# Fitting a nanobody to a YCII-related domain

How can a nanobody bury greasy surface on a protein and still satisfy the polar groups around it? The target, a YCII-related domain-containing protein from Actinomycetota, offers a site where glycine-rich strands and aromatic helix residues lie among charged side chains. Any group that loses its water on binding needs something in return.

Target sequence: MKYAMLIYGDDSQWVDLPGEEKVKLRAEEMPRWVALFEELQKADPDVSGHELDGRTTAKVVRVRDGERIVTDGPFAETKEVVGGVFLADLPDLDEAIRLASQIPVAEMGSIEIRPVVQ

Starting nanobody: QVQLVESGGGLVQAGASLRLSCAASGSDGVKFIIEVGWYRQAPGKQRELVAAITAFGFRLNYADSVKGRFTISRDRAKNMVYLQMNSLKPEDTAVYYCNFNYIRGGKLETSWGQGTQVTVSS

In silico complex, binder last:
Amino acid sequence: MKYAMLIYGDDSQWVDLPGEEKVKLRAEEMPRWVALFEELQKADPDVSGHELDGRTTAKVVRVRDGERIVTDGPFAETKEVVGGVFLADLPDLDEAIRLASQIPVAEMGSIEIRPVVQ
Amino acid sequence: QVQLVESGGGLVQAGASLRLSCAASGSDGVKFIIEVGWYRQAPGKQRELVAAITAFGFRLNYADSVKGRFTISRDRAKNMVYLQMNSLKPEDTAVYYCNFNYIRGGKLETSWGQGTQVTVSS
């Protein structure tokens, strides 16, 4: 079944770490991304990942009484905003949860998993 | 492999500003960009991170020596990465390199530009 994994984070909490901590963090994160993509591609060779631009580029479009209404920003004012999406065909929800837990952002943000209706 | 070309370097006086640009091309088949950044290498020193933007934009990393003076940004539509350098100091003198880390063909690939020289005179 195909799942959408929506990556949410709080872009107001940019982490400005001491130089040594930045080096350690980058050294730890890169292998985790590689391992995650190796597993995703093994499960779905056509897996796609899409990074979204920051919340200030968001537009919300509504139509009310035939009038188009366009507003800036994400749909709701929340601490966490969507920053990306993975689409992958995975065996079941348990596997989707396991892989989502390996996304580095999950440690500071949230991953919302939704089945894709086919 | 993604090709990176830096521009905008030059010789300037201390206190001046420069804006570096990094143009990316040849990105067919790139599934996901993990990180983009700027590094620099002064003569006799190791290449060091200056600034980076990680995947999904939730983490910006700046070297302590440039914090508050330098700003990294991206124009994703144009495949460009920028480094705005304000209040330049002689110790900022270095060759500046653009760096992309990305997934293509199921594998991690890393691309570096050729570098652009920044020289700051006192």

All structures and outcomes here are predicted by computation, and none is measured at the bench. Residues are numbered sequentially along each chain, not by an antibody scheme. Each variant is made from, and compared with, the best design so far, called the working design.

## CDR2 and its neighbouring loops

What happens with leucine in place of Phe58 and histidine in place of Leu60, both in CDR2? The variant scores above the start and becomes the working design. Phe58 lies against the target's Tyr8, Gly9, Asp11, Gly83 and Val105, whereas the smaller leucine meets Gly9, Asp10 and Val105. Histidine keeps the contact of Leu60 with the target's Trp14. Both new residues form backbone hydrogen bonds with the target's Val15, so the loop may sit better, though neither substitution can be credited alone.

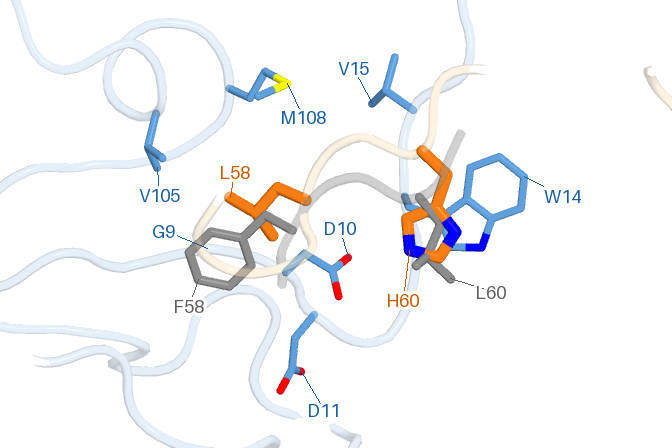
Leucine in place of Phe58 and histidine in place of Leu60, with old side chains gray, new ones orange and target residues, including Gly9, Trp14 and Val15, blue. Dashes in these pictures mark polar contacts in a single prediction; some don't hold up in repeat predictions, and the text doesn't count them.

How does the binder take methionine in place of Ile33 in CDR1 and threonine in place of Phe56 in CDR2? It scores far below the working design, with no reliable binding arrangement. Ile33 only grazes the target's Glu51, but Phe56 packs among its Ile7, Trp33, Glu51, Gly83, Gly84 and Val105. Glycines leave room for a ring that threonine cannot replace, making position 56 the likelier cause.

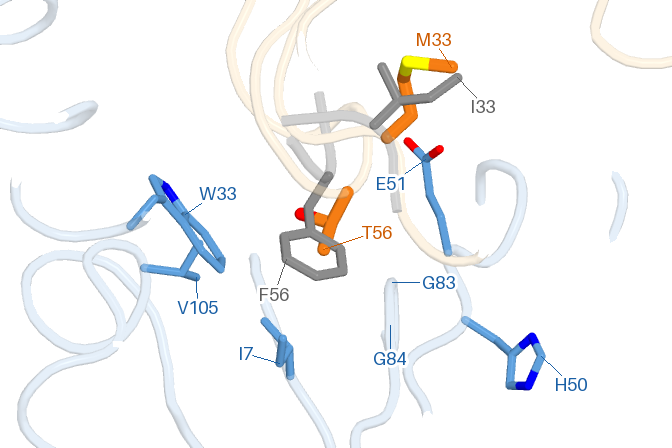
Threonine in place of Phe56 and methionine in place of Ile33, with the target's Ile7, Trp33, Gly83 and Gly84.

What about leucine in place of Gly106, in CDR3? This scores below the working design. Glycine hardly reaches the target's Gln41, while leucine packs against it. The added contact does not explain the loss; perhaps the loop needs glycine's backbone freedom.

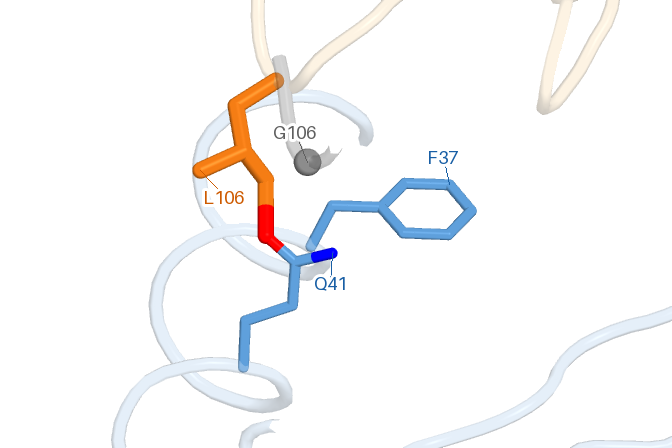
Leucine in place of Gly106, with the target's Phe37 and Gln41.

What does glycine in place of Leu58 do? The variant comes in below the working design. Leucine's packing on the target's Gly9, Asp10 and Val105 disappears, along with its backbone bond to Val15, and the binder's Phe56 shifts. Glycine probably leaves a gap and loosens the loop.

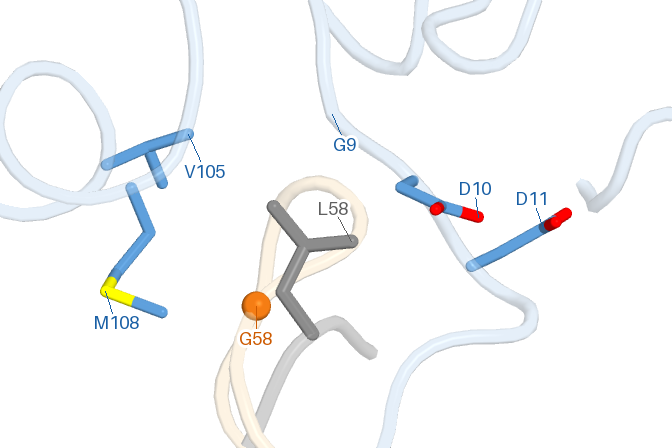
Glycine in place of Leu58, with the target's Gly9, Asp10 and Val105.

How does CDR2 respond to proline in place of Ala55 and isoleucine in place of Leu58? The pair scores below the working design, and its placement is uncertain. Ala55 normally touches the target's Trp33, and Leu58 lies on its Gly9. Proline restricts the backbone and isoleucine branches close to it, so either might distort the loop.

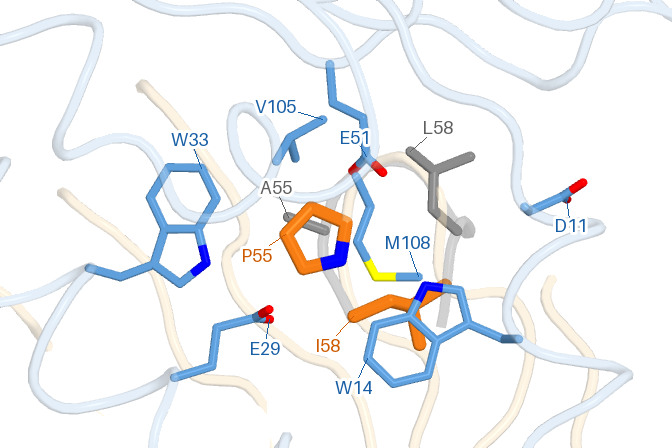
Proline in place of Ala55 and isoleucine in place of Leu58, with the target's Trp14, Trp33 and Val105.

What follows from isoleucine in place of Phe56 and alanine in place of Leu58? The score falls far below the working design's, and no dependable complex emerges. Both side chains remain nonpolar but shrink where their predecessors cover the target's strand glycines. Size and shape seem to matter as well as greasiness.

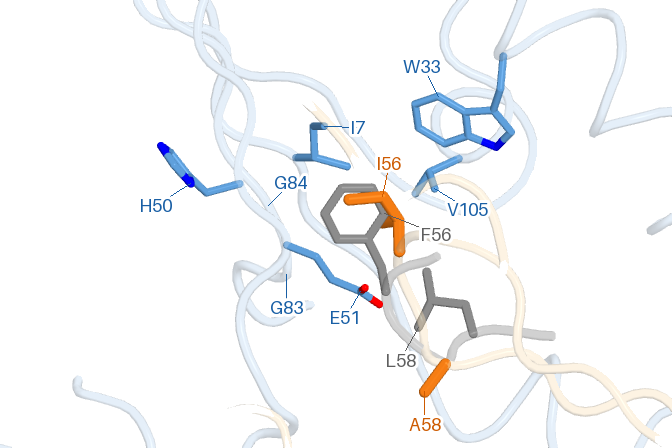
Isoleucine in place of Phe56 and alanine in place of Leu58, with the target's Ile7, Trp33 and Gly83.

In CDR1, what comes of tyrosine in place of Phe32 and alanine in place of Glu35? This variant scores far below the working design and cannot be placed with confidence. Phe32 packs against the target's Trp33, Phe37 and Phe86, while Glu35 pairs with its Arg26 and touches Met30. An added hydroxyl or a lost salt bridge could be responsible.

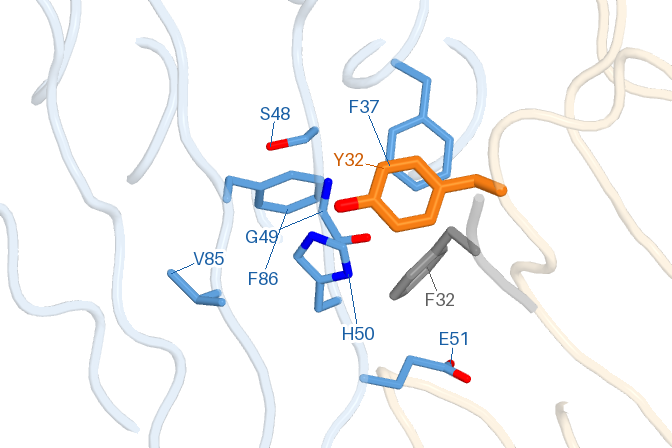
Tyrosine in place of Phe32, with the target's Phe37, Gly49 and Phe86.

And glycine in place of Leu58 with lysine in place of Arg59, in CDR2? Together they score far below the working design, leaving the binder's position unresolved. Arg59 packs on the target's Leu25 and Met108 and pairs with Glu29. Since Gly58 alone costs less, lysine probably adds to the damage, keeping the charge but lacking arginine's broad, flat end.

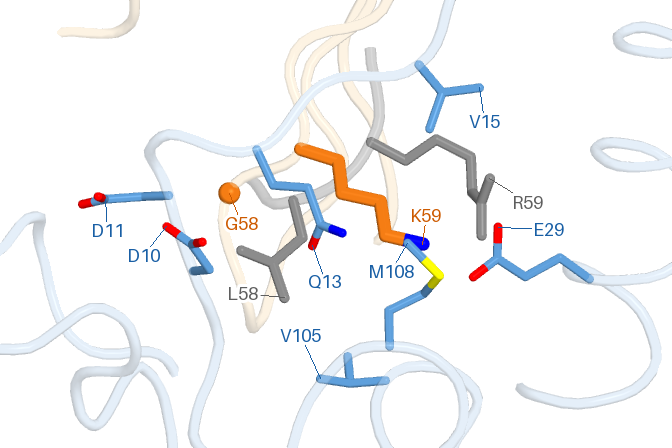
Glycine in place of Leu58 and lysine in place of Arg59, with the target's Val15, Glu29 and Met108.

## Around the target's Trp14

What is the effect of tyrosine in place of Arg59 and glutamate in place of Asn61, both in CDR2? The variant scores above the working design and replaces it. The binder shifts, and position 59 trades its salt bridge with the target's Glu29 for packing on Asp10, Asp11, Gln13, Trp14, Val105 and Met108, plus a hydrogen bond to Gln13. Where Asn61 merely touches the target's Lys22, glutamate forms a salt bridge and also hydrogen-bonds to Trp14. Both changes look chemically apt, but this comparison cannot separate them.

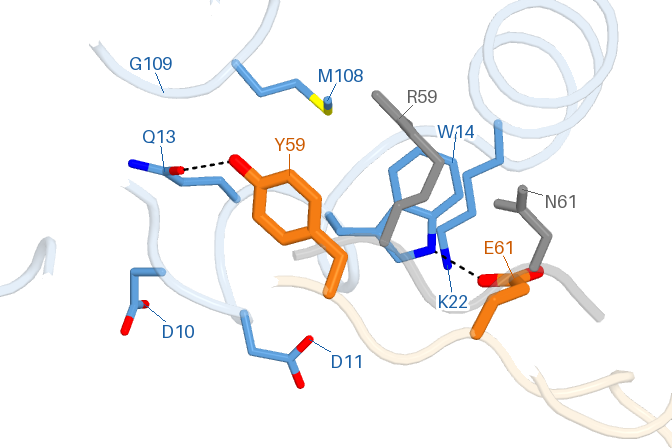
Tyrosine in place of Arg59 and glutamate in place of Asn61, with the target's Gln13, Trp14, Lys22 and Met108.

What does methionine in place of Thr54, also in CDR2, bring? It scores above the working design and is carried forward. Threonine only brushes the target's Arg26 and Glu29, whereas methionine packs against Trp14 and Arg26. Its long, flexible side chain probably fills space that threonine cannot reach.

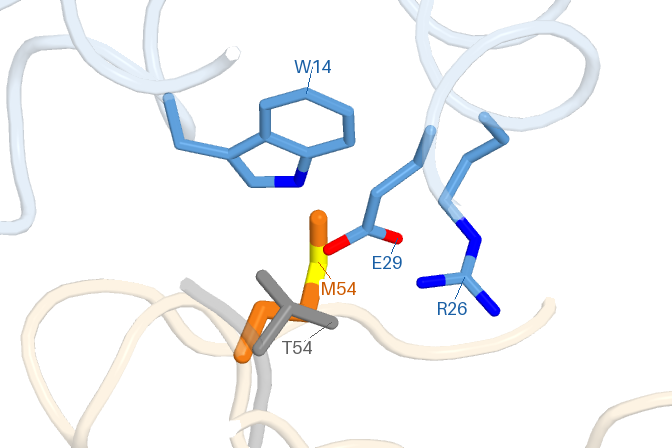
Methionine in place of Thr54, with the target's Trp14, Arg26 and Glu29.

What if arginine returns in place of Tyr59? The variant scores far below the working design. Arginine regains the target's Glu29 and still touches Trp14, but tyrosine's wider packing and its bond to Gln13 vanish, as does the hydrogen bond from the binder's Glu61 to Trp14. In this setting, a well-seated ring appears worth much more than that salt bridge.

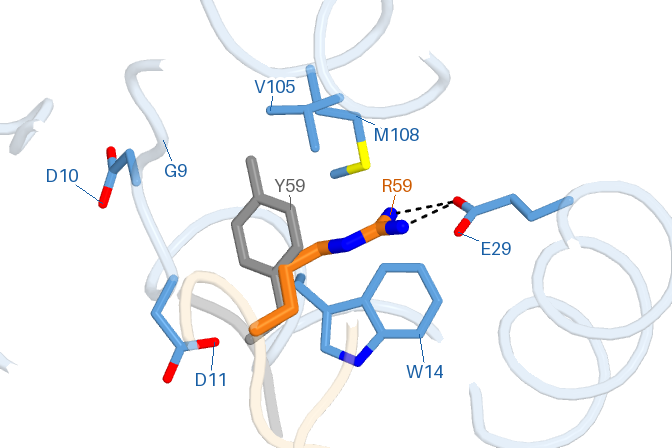
Arginine in place of Tyr59, with the target's Asp11, Trp14, Glu29 and Met108.

## The target's helices and adjoining loops

How does tyrosine in place of Phe32 fare alone? It scores about level with the working design and is not adopted. The CDR1 ring stays against the target's Phe37, Gly49 and Phe86, losing only His50 and Glu51. This points toward Ala35 as the trouble in the earlier pair, although the surrounding design has since changed.

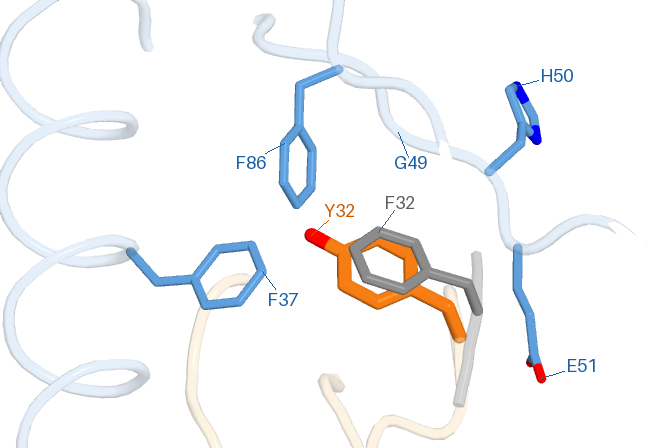
Tyrosine in place of Phe32, with the target's Phe37, Gly49 and Phe86.

What about proline in place of Lys107, in CDR3? This scores above the working design and takes over from it. Neither residue holds a lasting contact with the target, yet the binder's Lys31 gains packing on the target's Phe37 and hydrogen bonds to the backbone at Pro45 and Gly49. Proline may act indirectly by stiffening CDR3; local contacts do not explain the gain.

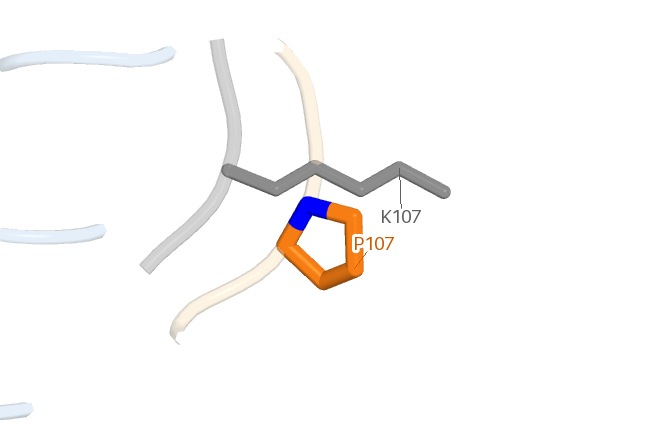
Proline in place of Lys107, with the old binder laid onto the new pose and no target residue near enough to draw.

What happens in CDR2 with leucine in place of Glu61? The result is far below the working design. Leucine still touches the target's Trp14 and Lys22 but can form neither the hydrogen bond nor the salt bridge. Those polar interactions seem to be what this position contributes.

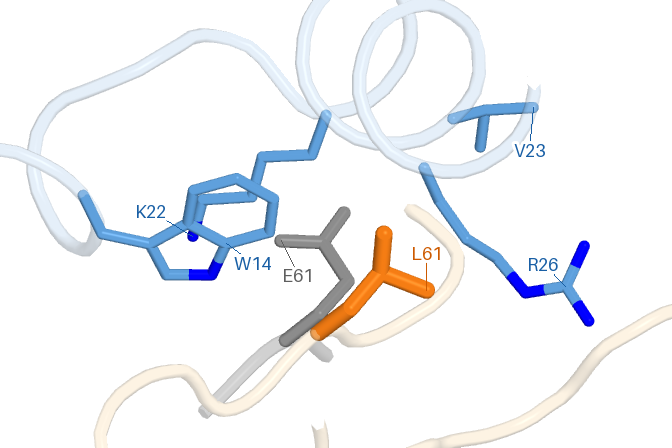
Leucine in place of Glu61, with the target's Trp14 and Lys22.

How does CDR3 take phenylalanine in place of Ile103? The variant scores far below the working design. Isoleucine touches only the target's Phe37, while the ring also reaches Val34, Glu38 and Gln41. Elsewhere, the binder's Lys31 loses its bond to the target's Pro45, and Met54 loses the target's Trp14. The extra bulk may push the binder off better contacts.

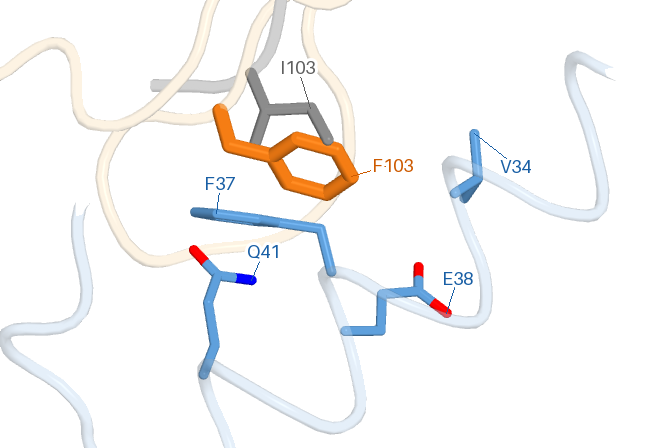
Phenylalanine in place of Ile103, with the target's Val34, Phe37, Glu38 and Gln41.

What does arginine in place of Lys31 do in CDR1? The score is essentially unchanged, and lysine stays. Arginine keeps the target's Phe37 and the backbone bonds at Pro45 and Gly49, trades Ser48 for Asp46, and adds a backbone bond at Val47. Either long, positive side chain apparently suits this loop's carbonyls.

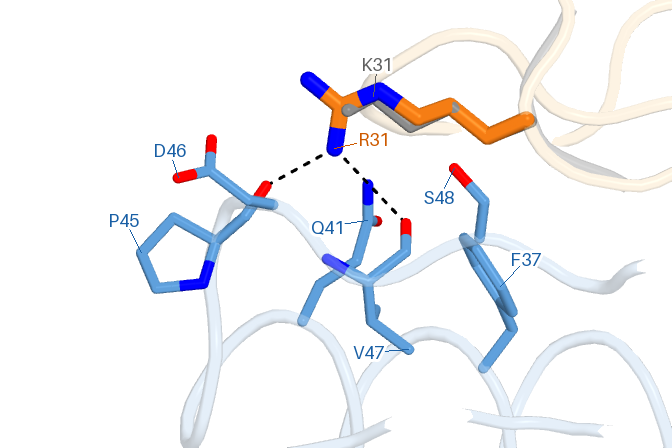
Arginine in place of Lys31, with the target's Phe37, Pro45, Asp46 and Val47.

What comes of threonine in place of Ile34 in CDR1 and serine in place of Ala55 in CDR2? The pair scores below the working design. Threonine keeps isoleucine's contact with the target's Trp33 but loses Met30, and serine, like alanine, makes only glancing contact. Reduced nonpolar cover on the helix is a plausible cause, though not an isolated one.

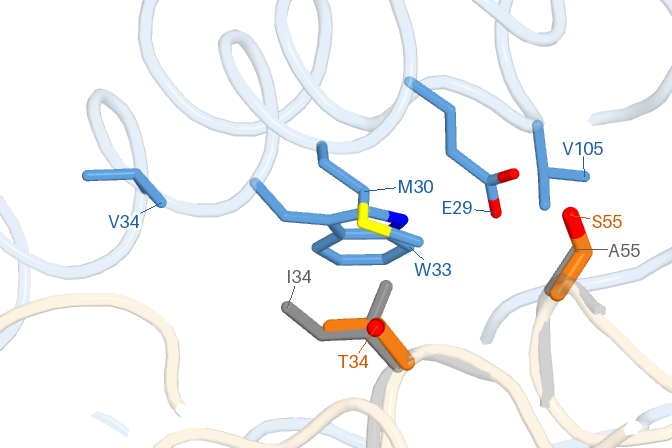
Threonine in place of Ile34 and serine in place of Ala55, with the target's Glu29, Met30 and Trp33.

How does CDR2 fare with arginine in place of both Met54 and Tyr59? It scores far below the working design. Both arginines pair with the target's Glu29, but Arg54 leaves Trp14 and sits near the like-charged Arg26, while Arg59 again gives up most of tyrosine's packing. Arg59 alone already causes a large loss, so the cost of Arg54 is unclear.

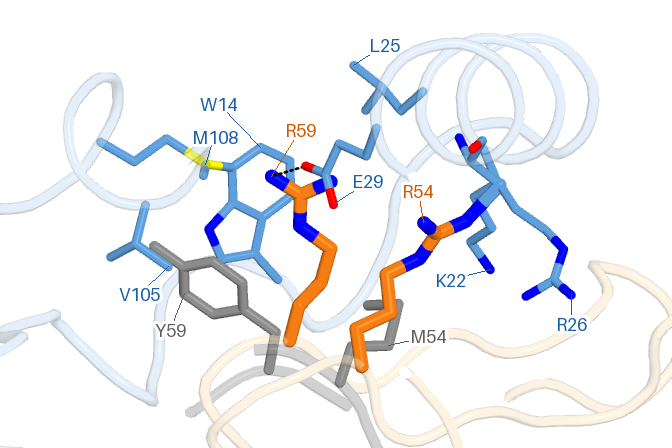
Arginine in place of Met54 and Tyr59, with the target's Trp14, Arg26 and Glu29.

What follows from asparagine in place of Phe32 and glycine in place of Tyr59? This variant lands far below the working design, with no trustworthy model of the complex. CDR1 loses the ring against the target's Trp33, Phe37 and Phe86, and CDR2 loses the one against its Trp14 and Met108. Either loss might suffice.

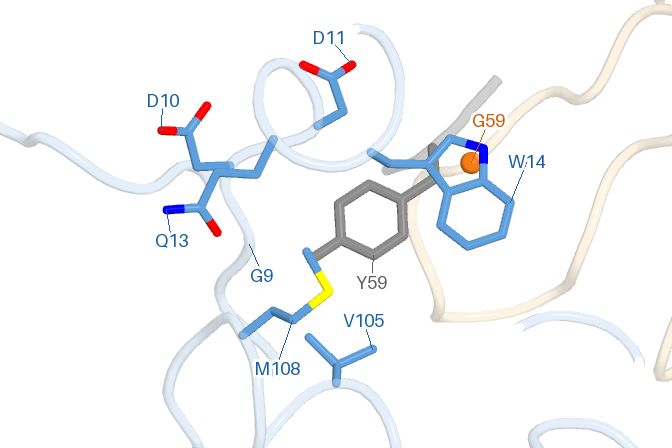
Glycine in place of Tyr59, with the target's Gln13, Trp14, Val105 and Met108.

## What the site asks of a binder

The best design carries Met54, Leu58, Tyr59, His60, Glu61 and Pro107. It scores far above the start, and its interface is predicted with confidence.

Final sequence: QVQLVESGGGLVQAGASLRLSCAASGSDGVKFIIEVGWYRQAPGKQRELVAAIMAFGLYHEYADSVKGRFTISRDRAKNMVYLQMNSLKPEDTAVYYCNFNYIRGGPLETSWGQGTQVTVSS

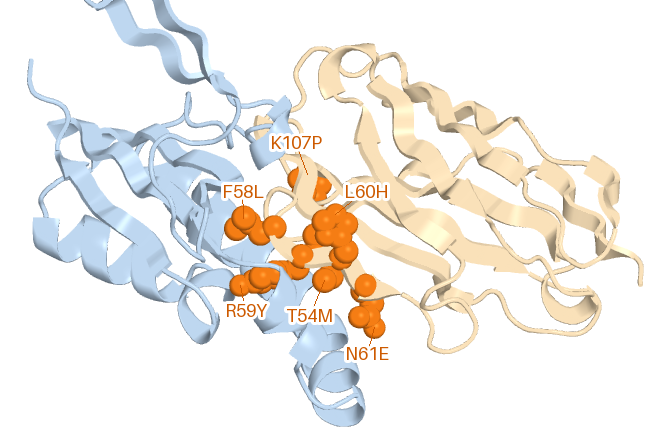
The whole final complex, with the target pale blue, the binder pale orange and side chains that differ from the start as orange spheres.

The predictions favor an interface centred on CDR2. Phe56 and Leu58 cover the target's glycine-rich strands, while Met54, Tyr59 and Glu61 gather around its Trp14. Position 54 suits a long nonpolar side chain, 59 a ring that can hydrogen-bond, and 61 an acid facing the target's Lys22. His60 bonds to the target's Asp11, though its separate contribution is untested.

In CDR1, the models favor lysine or arginine at 31, phenylalanine or tyrosine at 32 and, less certainly, isoleucine at 34 and glutamate at 35 opposite the target's Arg26. The framework's Arg74 and Arg76, never varied, meet the target's acidic loop at Glu51 and Asp53. CDR3 does best with Ile103, Gly106 and Pro107.

The predictions argue against shrinking 56 or 58, restoring arginine at 59, making 61 nonpolar, and adding bulk at 103 or 106. An extra contact or salt bridge is no guarantee of stronger predicted binding, especially when it displaces packing that already fits.